# Editing a nanobody against a GDSL-type esterase/lipase family protein

Target, a GDSL-type esterase/lipase family protein: RYGNSFDKTIRTKTYPAIVKSLRAVHKKAPHARVAILTYPWILPKKTGCFPSMPVAKGDVPYLRNEQATLNSAVVRAAKKTHSVAVNLNGVSNGHDACKKAGVRWIEPVIGGSNPVIVHPNPLGERRMAKQAEKVLHLH

Starting nanobody, numbered sequentially along the chain: EVQLVESGGGLVQAGGSLGLSCSASGLIFSVYAMGWYRQAPGKQREFVARIWGDSYTYYADTVKGRFTISRDNAKNTVYLQMNSLKPEDTAVYYCSSQHLLLPPYWGQGTLVTVSS

Predicted complex (target, then binder):
């Protein structure tokens, strides 16, 4: 029941938009390899860290599953458009925003004025880049 | 489909009070942070207040102590109680919803005019 509205949004809006964007990149740069990354895990599987991540305890597993759905759509869109998917589900496990400084890849969200509130930190950016290099076989 | 509908705007005299509400549909309300933003003529949209979860709130300094954000999860509604209103509070007020994984949704806005 939780996933009905979100799953529908991913299927009917988010996935088609990703496909369209990847096709546009291919059209504009037809000789480039095109890659898209999933997002690192934002939340752990079970136990959150209210209020640093202001998500109720019962909602943490639900939101974790929602991200799995979103990341799956990214991977499927990459496949459909002959793009490379850099899937971060494995490597980002254990690095969500509820982990300690030096371990987490995403900073906890607690306040601020920006309506878009989730950002990888410098460690996260480096590790995401490392995974992209690995998947693309870059040296 | 997600819809956010603001109501309660109008004309009020300086020093007065006004309550805004925003009705949400098409989303699992409890997992969204809900917020209010405002845009005065000729200015950029600015943050007013946000409420996370049950009652964790955050306010812009310009409204702290005068405005109160609250929510009723049973009614899928977020509220903004505005007290001690000033002409500087004149703006179109927008309801927003923020999911950790999605871009924010926005309402169409409701006009608040505070006269001297």
């Amino acid at each position: 029941r939780y996933g009905n509205s979100f799953d529908k949004t991913i299927r009917t809006k988010t996935y088609p938009a990703i496909v369209k964007s990847l096709r546009a990149v291919h059209k504009k740069a037809p000789h480039a390899r095109v890659a898209i990354l999933t997002y690192p895990w934002i939340l752990p599987k079970k136990t959150g860290c209210f209020p640093s991540m202001p998500v109720a305890k019962g909602d943490v597993p639900y939101l974790r599953n929602e991200q799995a759905t979103l990341n799956s759509a990214v991977v499927r869109a990459a496949k459909k458009t002959h793009s490379v998917a850099v899937n971060l589900n494995g490597v980002s496990n254990g690095h969500d925003a509820c982990k300690k400084a030096g371990v987490r890849w995403i900073e906890p969200v607690i306040g601020g004025s920006n309506p878009v509130i989730v950002h990888p930190n410098p460690l996260g950016e480096r590790r995401m880049a490392k995974q992209a290099e690995k998947v693309l076989h870059l040296h | 489909e997600v819809q956010l509908v603001e109501s309660g705007g109008g004309l009020v005299q300086a020093g007065g009070s006004l309550g805004l509400s925003c009705s949400a549909s098409g989303l699992i309300f409890s997992v969204y942070a809900m917020g209010w933003y405002r845009q005065a003529p000729g200015k950029q949209r600015e943050f007013v207040a946000r409420i996370w979860g049950d009652s964790y709130t955050y306010y812009a300094d310009t409204v702290k102590g005068r405005f109160t954000i609250s929510r009723d999860n049973a009614k899928n509604t977020v509220y903004l109680q505005m007290n001690s209103l000033k002409p500087e509070d004149t703006a179109v007020y927008y309801c927003s919803s923020q999911h950790l994984l999605l871009p924010p949704y926005w309402g169409q806005g409701t006009l608040v005019t505070v006269s001297s």

The structures and effects on binding described here are computed predictions, not measurements.

## The CDRs and the target's helices

What happens with Y58K in CDR2 and L101Y in CDR3?

Result: Predicted affinity rises, and both edits are kept. Binder Tyr101 retains leucine's contacts with target Phe6, Glu66 and Gln67, adds Ile42, Leu63 and Leu70, and hydrogen-bonds to the Leu63 backbone. Binder Lys58 gains a hydrogen bond to the target's Gly111 backbone. Either edit could be responsible.

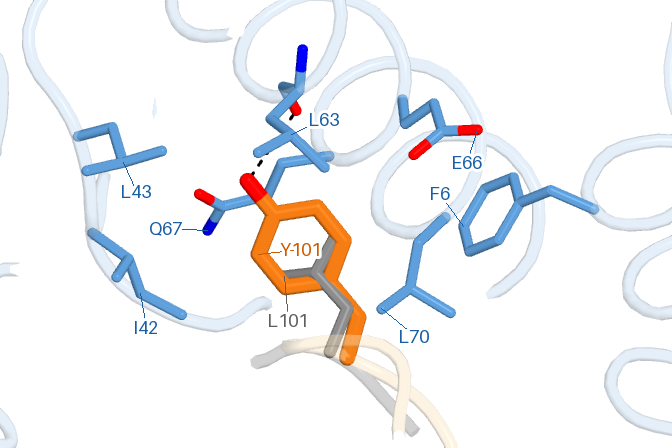
L101Y, with the old side chain gray, the new one orange, and target residues including Phe6, Ile42 and Leu63 blue. These views use one predicted model apiece and draw its polar contacts as dashes; some don't hold up in repeat predictions, and the text doesn't count them.

What does I28H do in CDR1?

Result: The edit is predicted to be beneficial and is carried forward. Isoleucine lies against target Tyr2 and Tyr62. Histidine gives up Tyr2 but both touches and hydrogen-bonds to Tyr62, which may explain the gain.

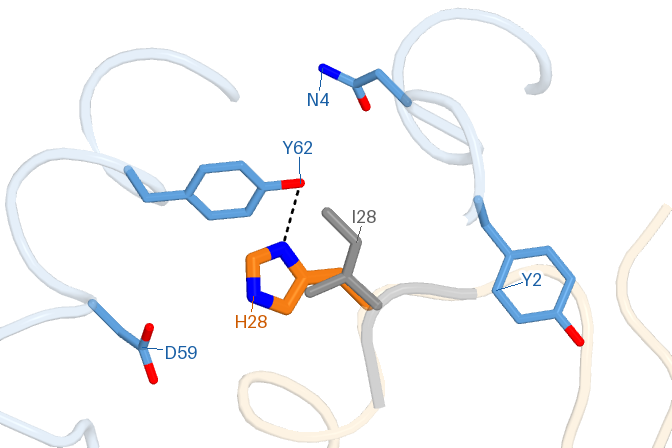
I28H beside target Tyr2 and Tyr62.

How does L100H in CDR3 fare?

Result: Predicted affinity falls sharply. Binder Leu100 rests on target Leu43 and Met53, a nonpolar patch that probably suits a polar ring poorly. This candidate cannot be placed reliably on the target, so its contacts are unknown.

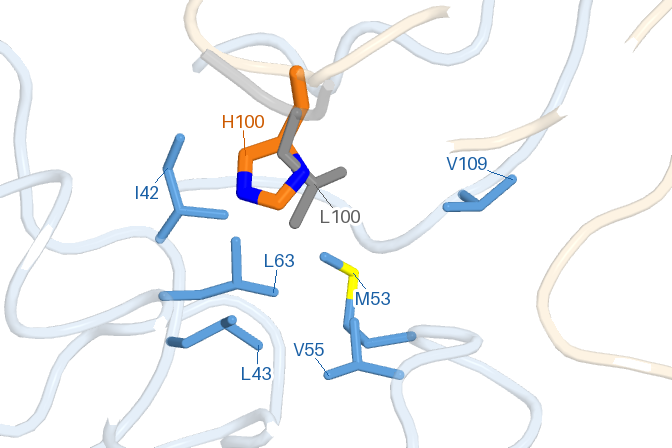
L100H near target Ile42, Leu43 and Met53.

What if G26V in CDR1 accompanies Y101L?

Result: The pair is predicted to be neutral and is not kept. Binder position 26 loses its backbone hydrogen bond to target Ser5, and position 101 loses target Ile42 and Leu63. The contacts do not explain why these losses cost so little.

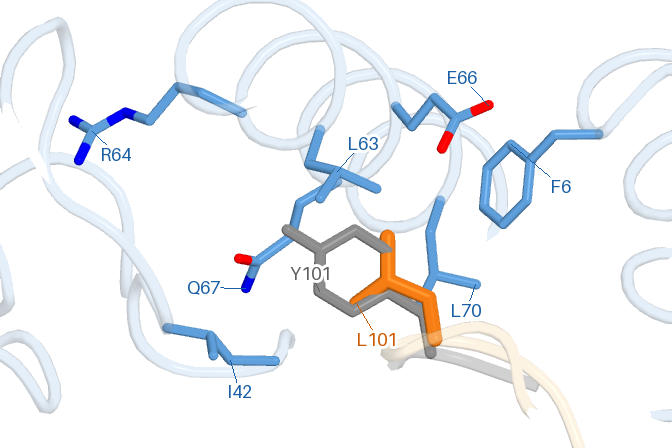
Y101L among target Phe6, Ile42, Leu63 and Gln67.

How does L100V compare with the best design so far?

Result: It is predicted to be deleterious. Valine only grazes target Ile42, Met53, Leu63 and Val118, whereas leucine sits against Leu43 and Met53. Both are hydrophobic, so reach or shape seems to matter too.

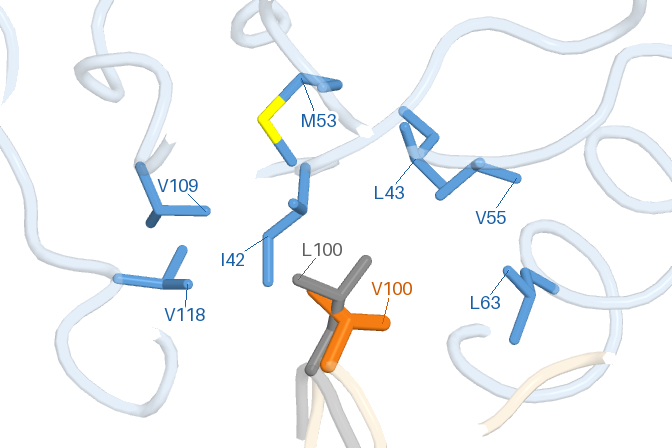
L100V near target Leu43, Met53 and Val118.

What follows from Y32W in CDR1 together with Y101R?

Result: Predicted affinity drops steeply, and no dependable model of the complex emerges. Binder Tyr32 has no stable target contact, while Tyr101 occupies a partly hydrophobic site. Burying a charge there could be costly, but the bulkier tryptophan may also contribute.

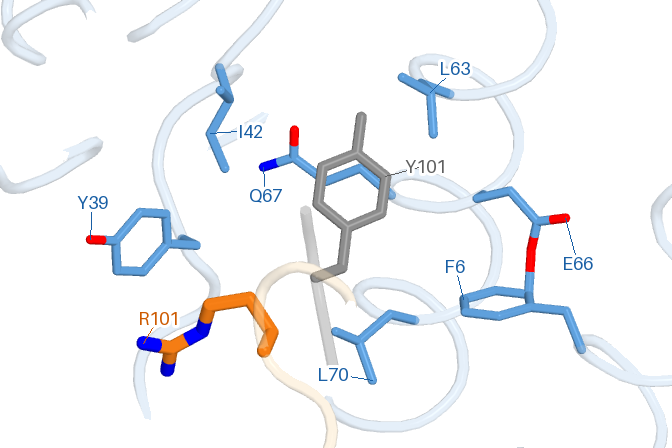
Y101R among target Phe6, Ile42, Leu63 and Glu66.

## CDR1 and the target's N-terminal segment

What is the effect of L27D?

Result: Predicted affinity rises, making this the best design so far. Leucine only brushes target Tyr2 and Ser5. Aspartate contacts Asn4 and hydrogen-bonds to both the backbone and side chain of Ser5. This polar fit apparently outweighs the losses, which include binder Gly26's bond to the same serine.

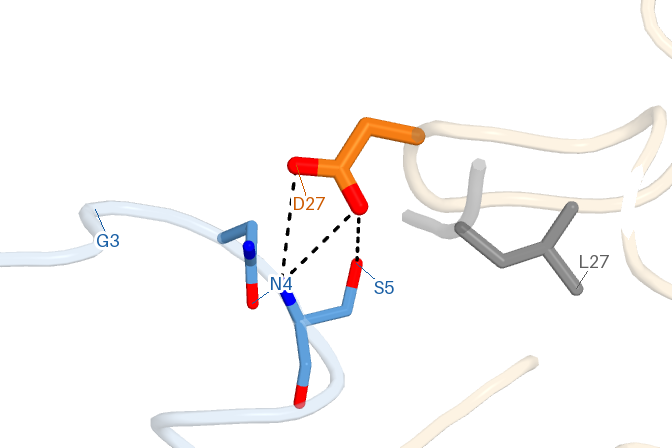
L27D beside target Gly3, Asn4 and Ser5.

What happens when D27H is paired with H28E?

Result: The pair is predicted to be deleterious. Binder Glu28 hydrogen-bonds to target Gly3, Asn4 and Ser5 but leaves Tyr62, while binder His27 hardly reaches Ser5. The bond from binder Ser30 to target Asp59 also goes. The acid's new bonds seem not to repay these losses.

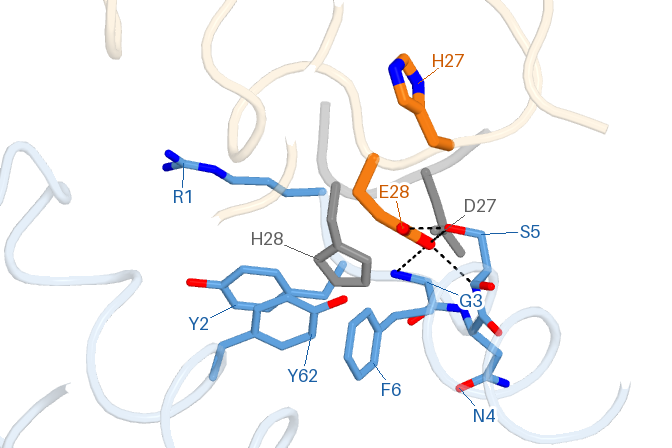
D27H and H28E near target Gly3, Asn4, Ser5 and Tyr62.

## CDR3 and the surrounding contacts

What does Q98E do?

Result: Predicted affinity is about unchanged, and the binder keeps Gln98. Glutamine lies against target Pro115 and Val116, while glutamate makes no lasting contact, suggesting that this packing contributes little.

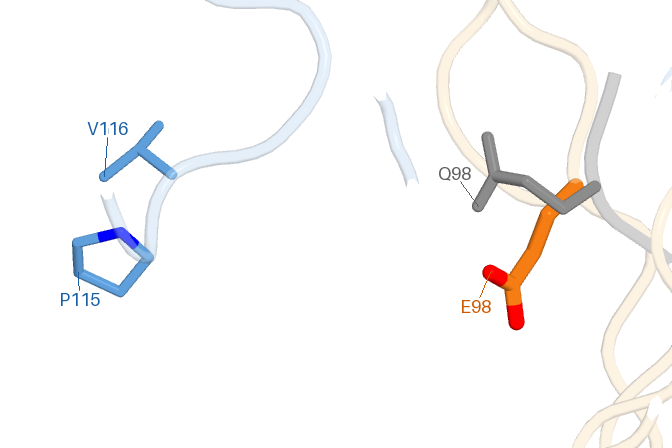
Q98E beside target Pro115 and Val116.

And what about Q98M?

Result: This edit is predicted to be neutral and is set aside. Methionine holds target Val116 but loses Pro115, and its nonpolar side chain brings no evident advantage.

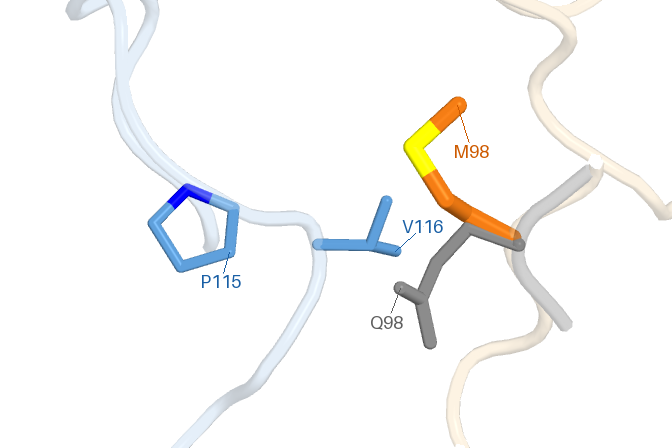
Q98M beside target Pro115 and Val116.

How do Y101I and Y105H fare together?

Result: Predicted affinity falls. Binder Ile101 keeps target Glu66 and Gln67 but loses Phe6, Ile42 and Leu63, while binder His105 loses a faint contact with target Thr9. Poorer filling of the site around 101 is a plausible cause, though the edits are not separated.

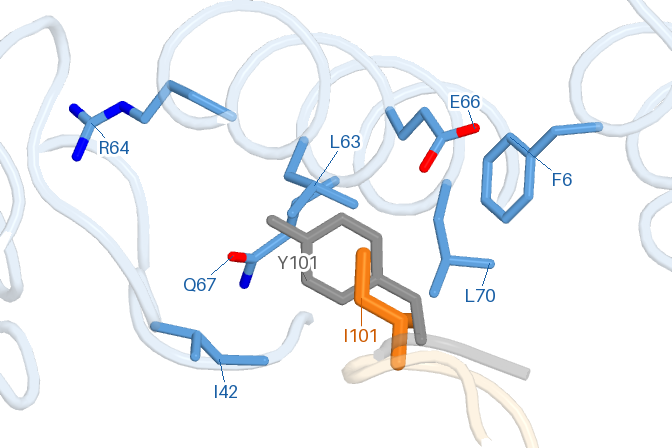
Y101I among target Phe6, Leu63, Glu66 and Gln67.

What comes of combining R50H in CDR2 with L100V?

Result: The combination is predicted to be deleterious. Binder Arg50 hydrogen-bonds to the backbone of target Gly112, Ser113 and Asn114, whereas the shorter histidine just rests on Pro115. Binder Val100 trades target Ile42, Leu43 and Met53 for Val116. Since L100V is unfavorable alone, the cost of R50H is uncertain.

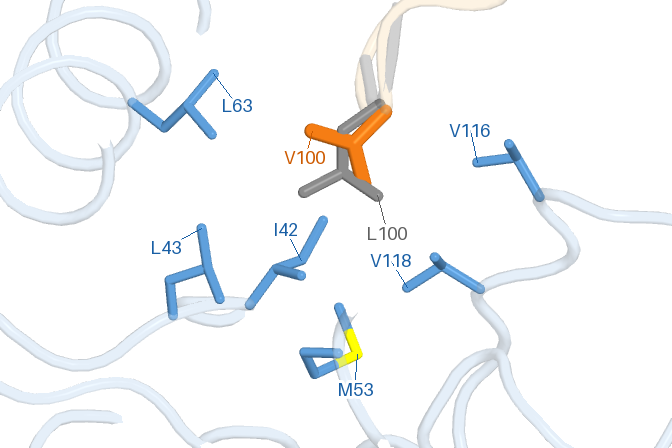
L100V near target Ile42, Leu43, Met53 and Val116.

What if D27L and Y101L restore the starting leucines?

Result: Predicted affinity falls. Binder position 27 loses its hydrogen bonds to target Ser5, position 101 loses target Leu63, and binder Leu100 slips off target Leu43 and Met53. The earlier gain from L27D alone suggests that removing the aspartate accounts for at least part of this.

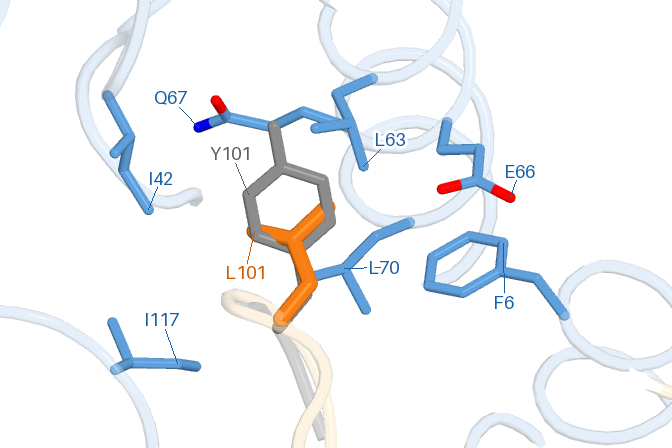
Y101L among target Phe6, Ile42, Glu66 and Gln67.

What does Y105A do on its own?

Result: It is predicted to be neutral, and binder Tyr105 stays. The tyrosine only skims target Thr9 and alanine has no regular partner, so the ring appears dispensable.

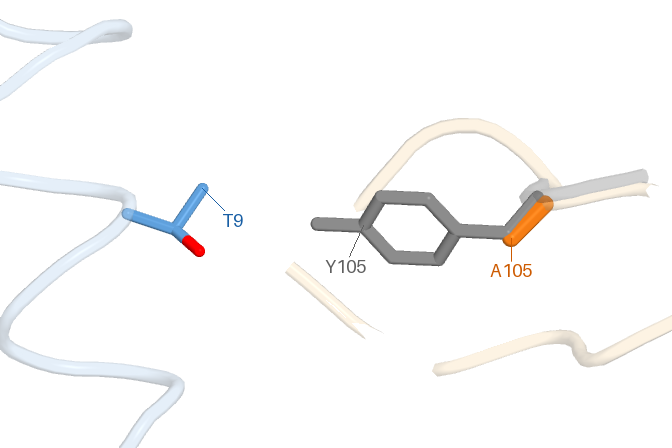
Y105A near target Thr9.

## The target's stretch from Phe50 to Gln67

How does a candidate with H28F and V31H in CDR1 fare?

Result: The pair is predicted to be strongly deleterious. Binder Phe28 touches target Asn4 instead of hydrogen-bonding to Tyr62. Binder His31 keeps target Asp59 and Tyr62 but loses Leu63, and binder Ser30 no longer bonds to Asp59. Either edit might disturb how the loop sits.

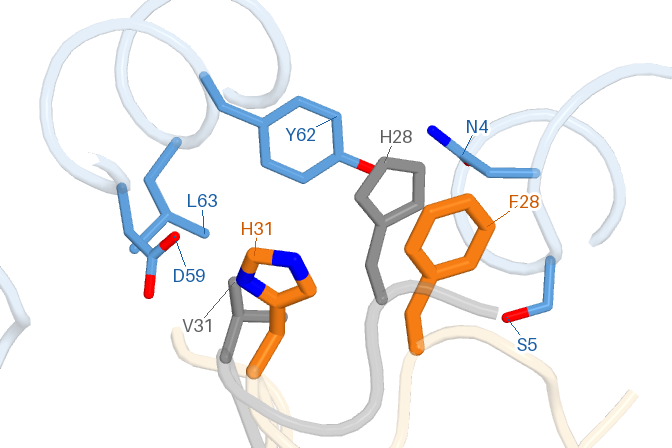
H28F and V31H near target Asn4, Asp59, Tyr62 and Leu63.

What happens with G53A and D54E in CDR2?

Result: Predicted affinity rises, and both edits are kept. Neither original residue holds a stable contact. Now binder Ala53 meets target Val55 and Ala56, and binder Glu54 reaches target Phe50. Each edit adds one carbon and may close a small gap, but their shares are unknown.

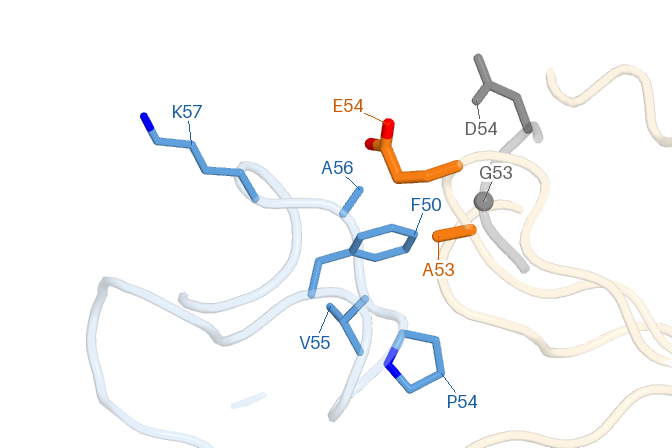
G53A and D54E beside target Phe50, Val55 and Ala56.

What do Y101H and Y105N do in CDR3?

Result: Predicted affinity falls. Binder His101 preserves the hydrogen bond to the target's Leu63 backbone but no longer packs against Ile42 or Leu63. Binder Asn105 loses a marginal contact with target Thr9. Because 105 tolerates alanine, the smaller ring at 101 is the likelier cause.

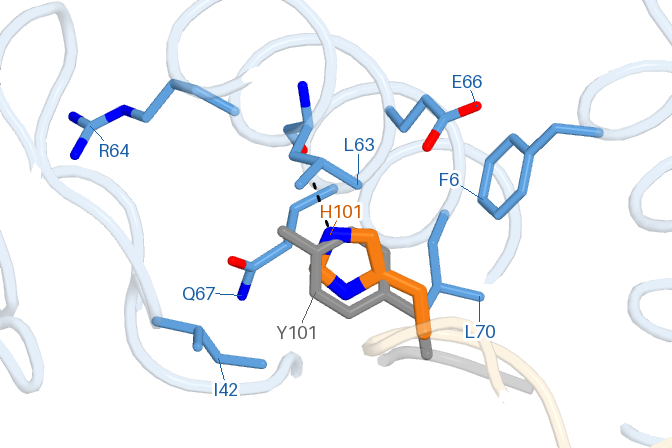
Y101H among target Phe6, Ile42, Leu63 and Glu66.

What is the effect of A53R?

Result: Predicted affinity falls by a wide margin. Binder Ala53 fits against target Val55 and Ala56, where a long, charged side chain may lack room. With no trustworthy placement of this candidate, that remains an inference.

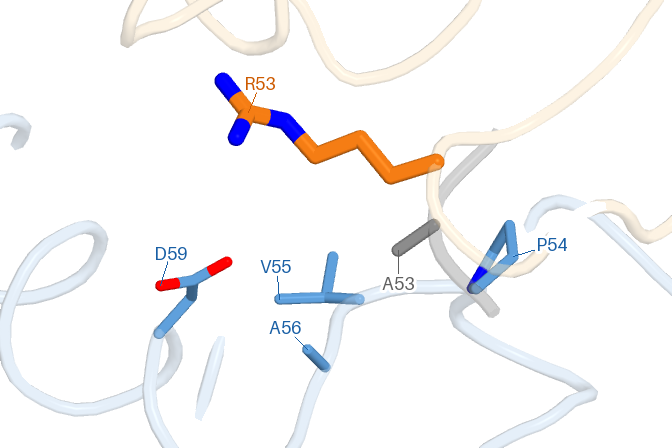
A53R near target Pro54, Val55, Ala56 and Asp59.

## The whole interface

The best design overall carries L27D, I28H, G53A, D54E, Y58K and L101Y. Its predicted affinity is far above that of the start, and its interface is modelled with confidence.

Final nanobody: EVQLVESGGGLVQAGGSLGLSCSASGDHFSVYAMGWYRQAPGKQREFVARIWAESYTKYADTVKGRFTISRDNAKNTVYLQMNSLKPEDTAVYYCSSQHLYLPPYWGQGTLVTVSS

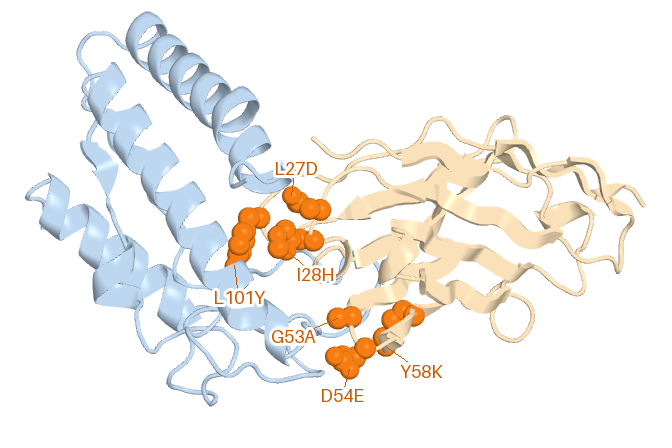
The final complex, with the target pale blue, the binder pale orange and side chains that differ from the start as orange spheres.

In CDR3, the predictions favor leucine at binder position 100, against target Leu43 and Met53, and tyrosine at 101, spanning target Phe6, Ile42, Leu63, Glu66 and Gln67, although leucine at 101 is tolerated in one pairing. In CDR1, they favor polar partners: binder Asp27 for target Ser5 and binder His28 for target Tyr62, with binder Val31 alongside. In CDR2, they favor small Ala53 paired with Glu54, against target Val55, Ala56 and Phe50, and the best design retains binder Arg50 bonded to the target's backbone. Binder positions 98 and 105 appear permissive.

The predictions argue against histidine or valine at 100 and arginine at 53. They also disfavor replacing Asp27, His28 or Val31, or putting arginine, isoleucine or histidine at 101, though that evidence comes mostly from paired edits.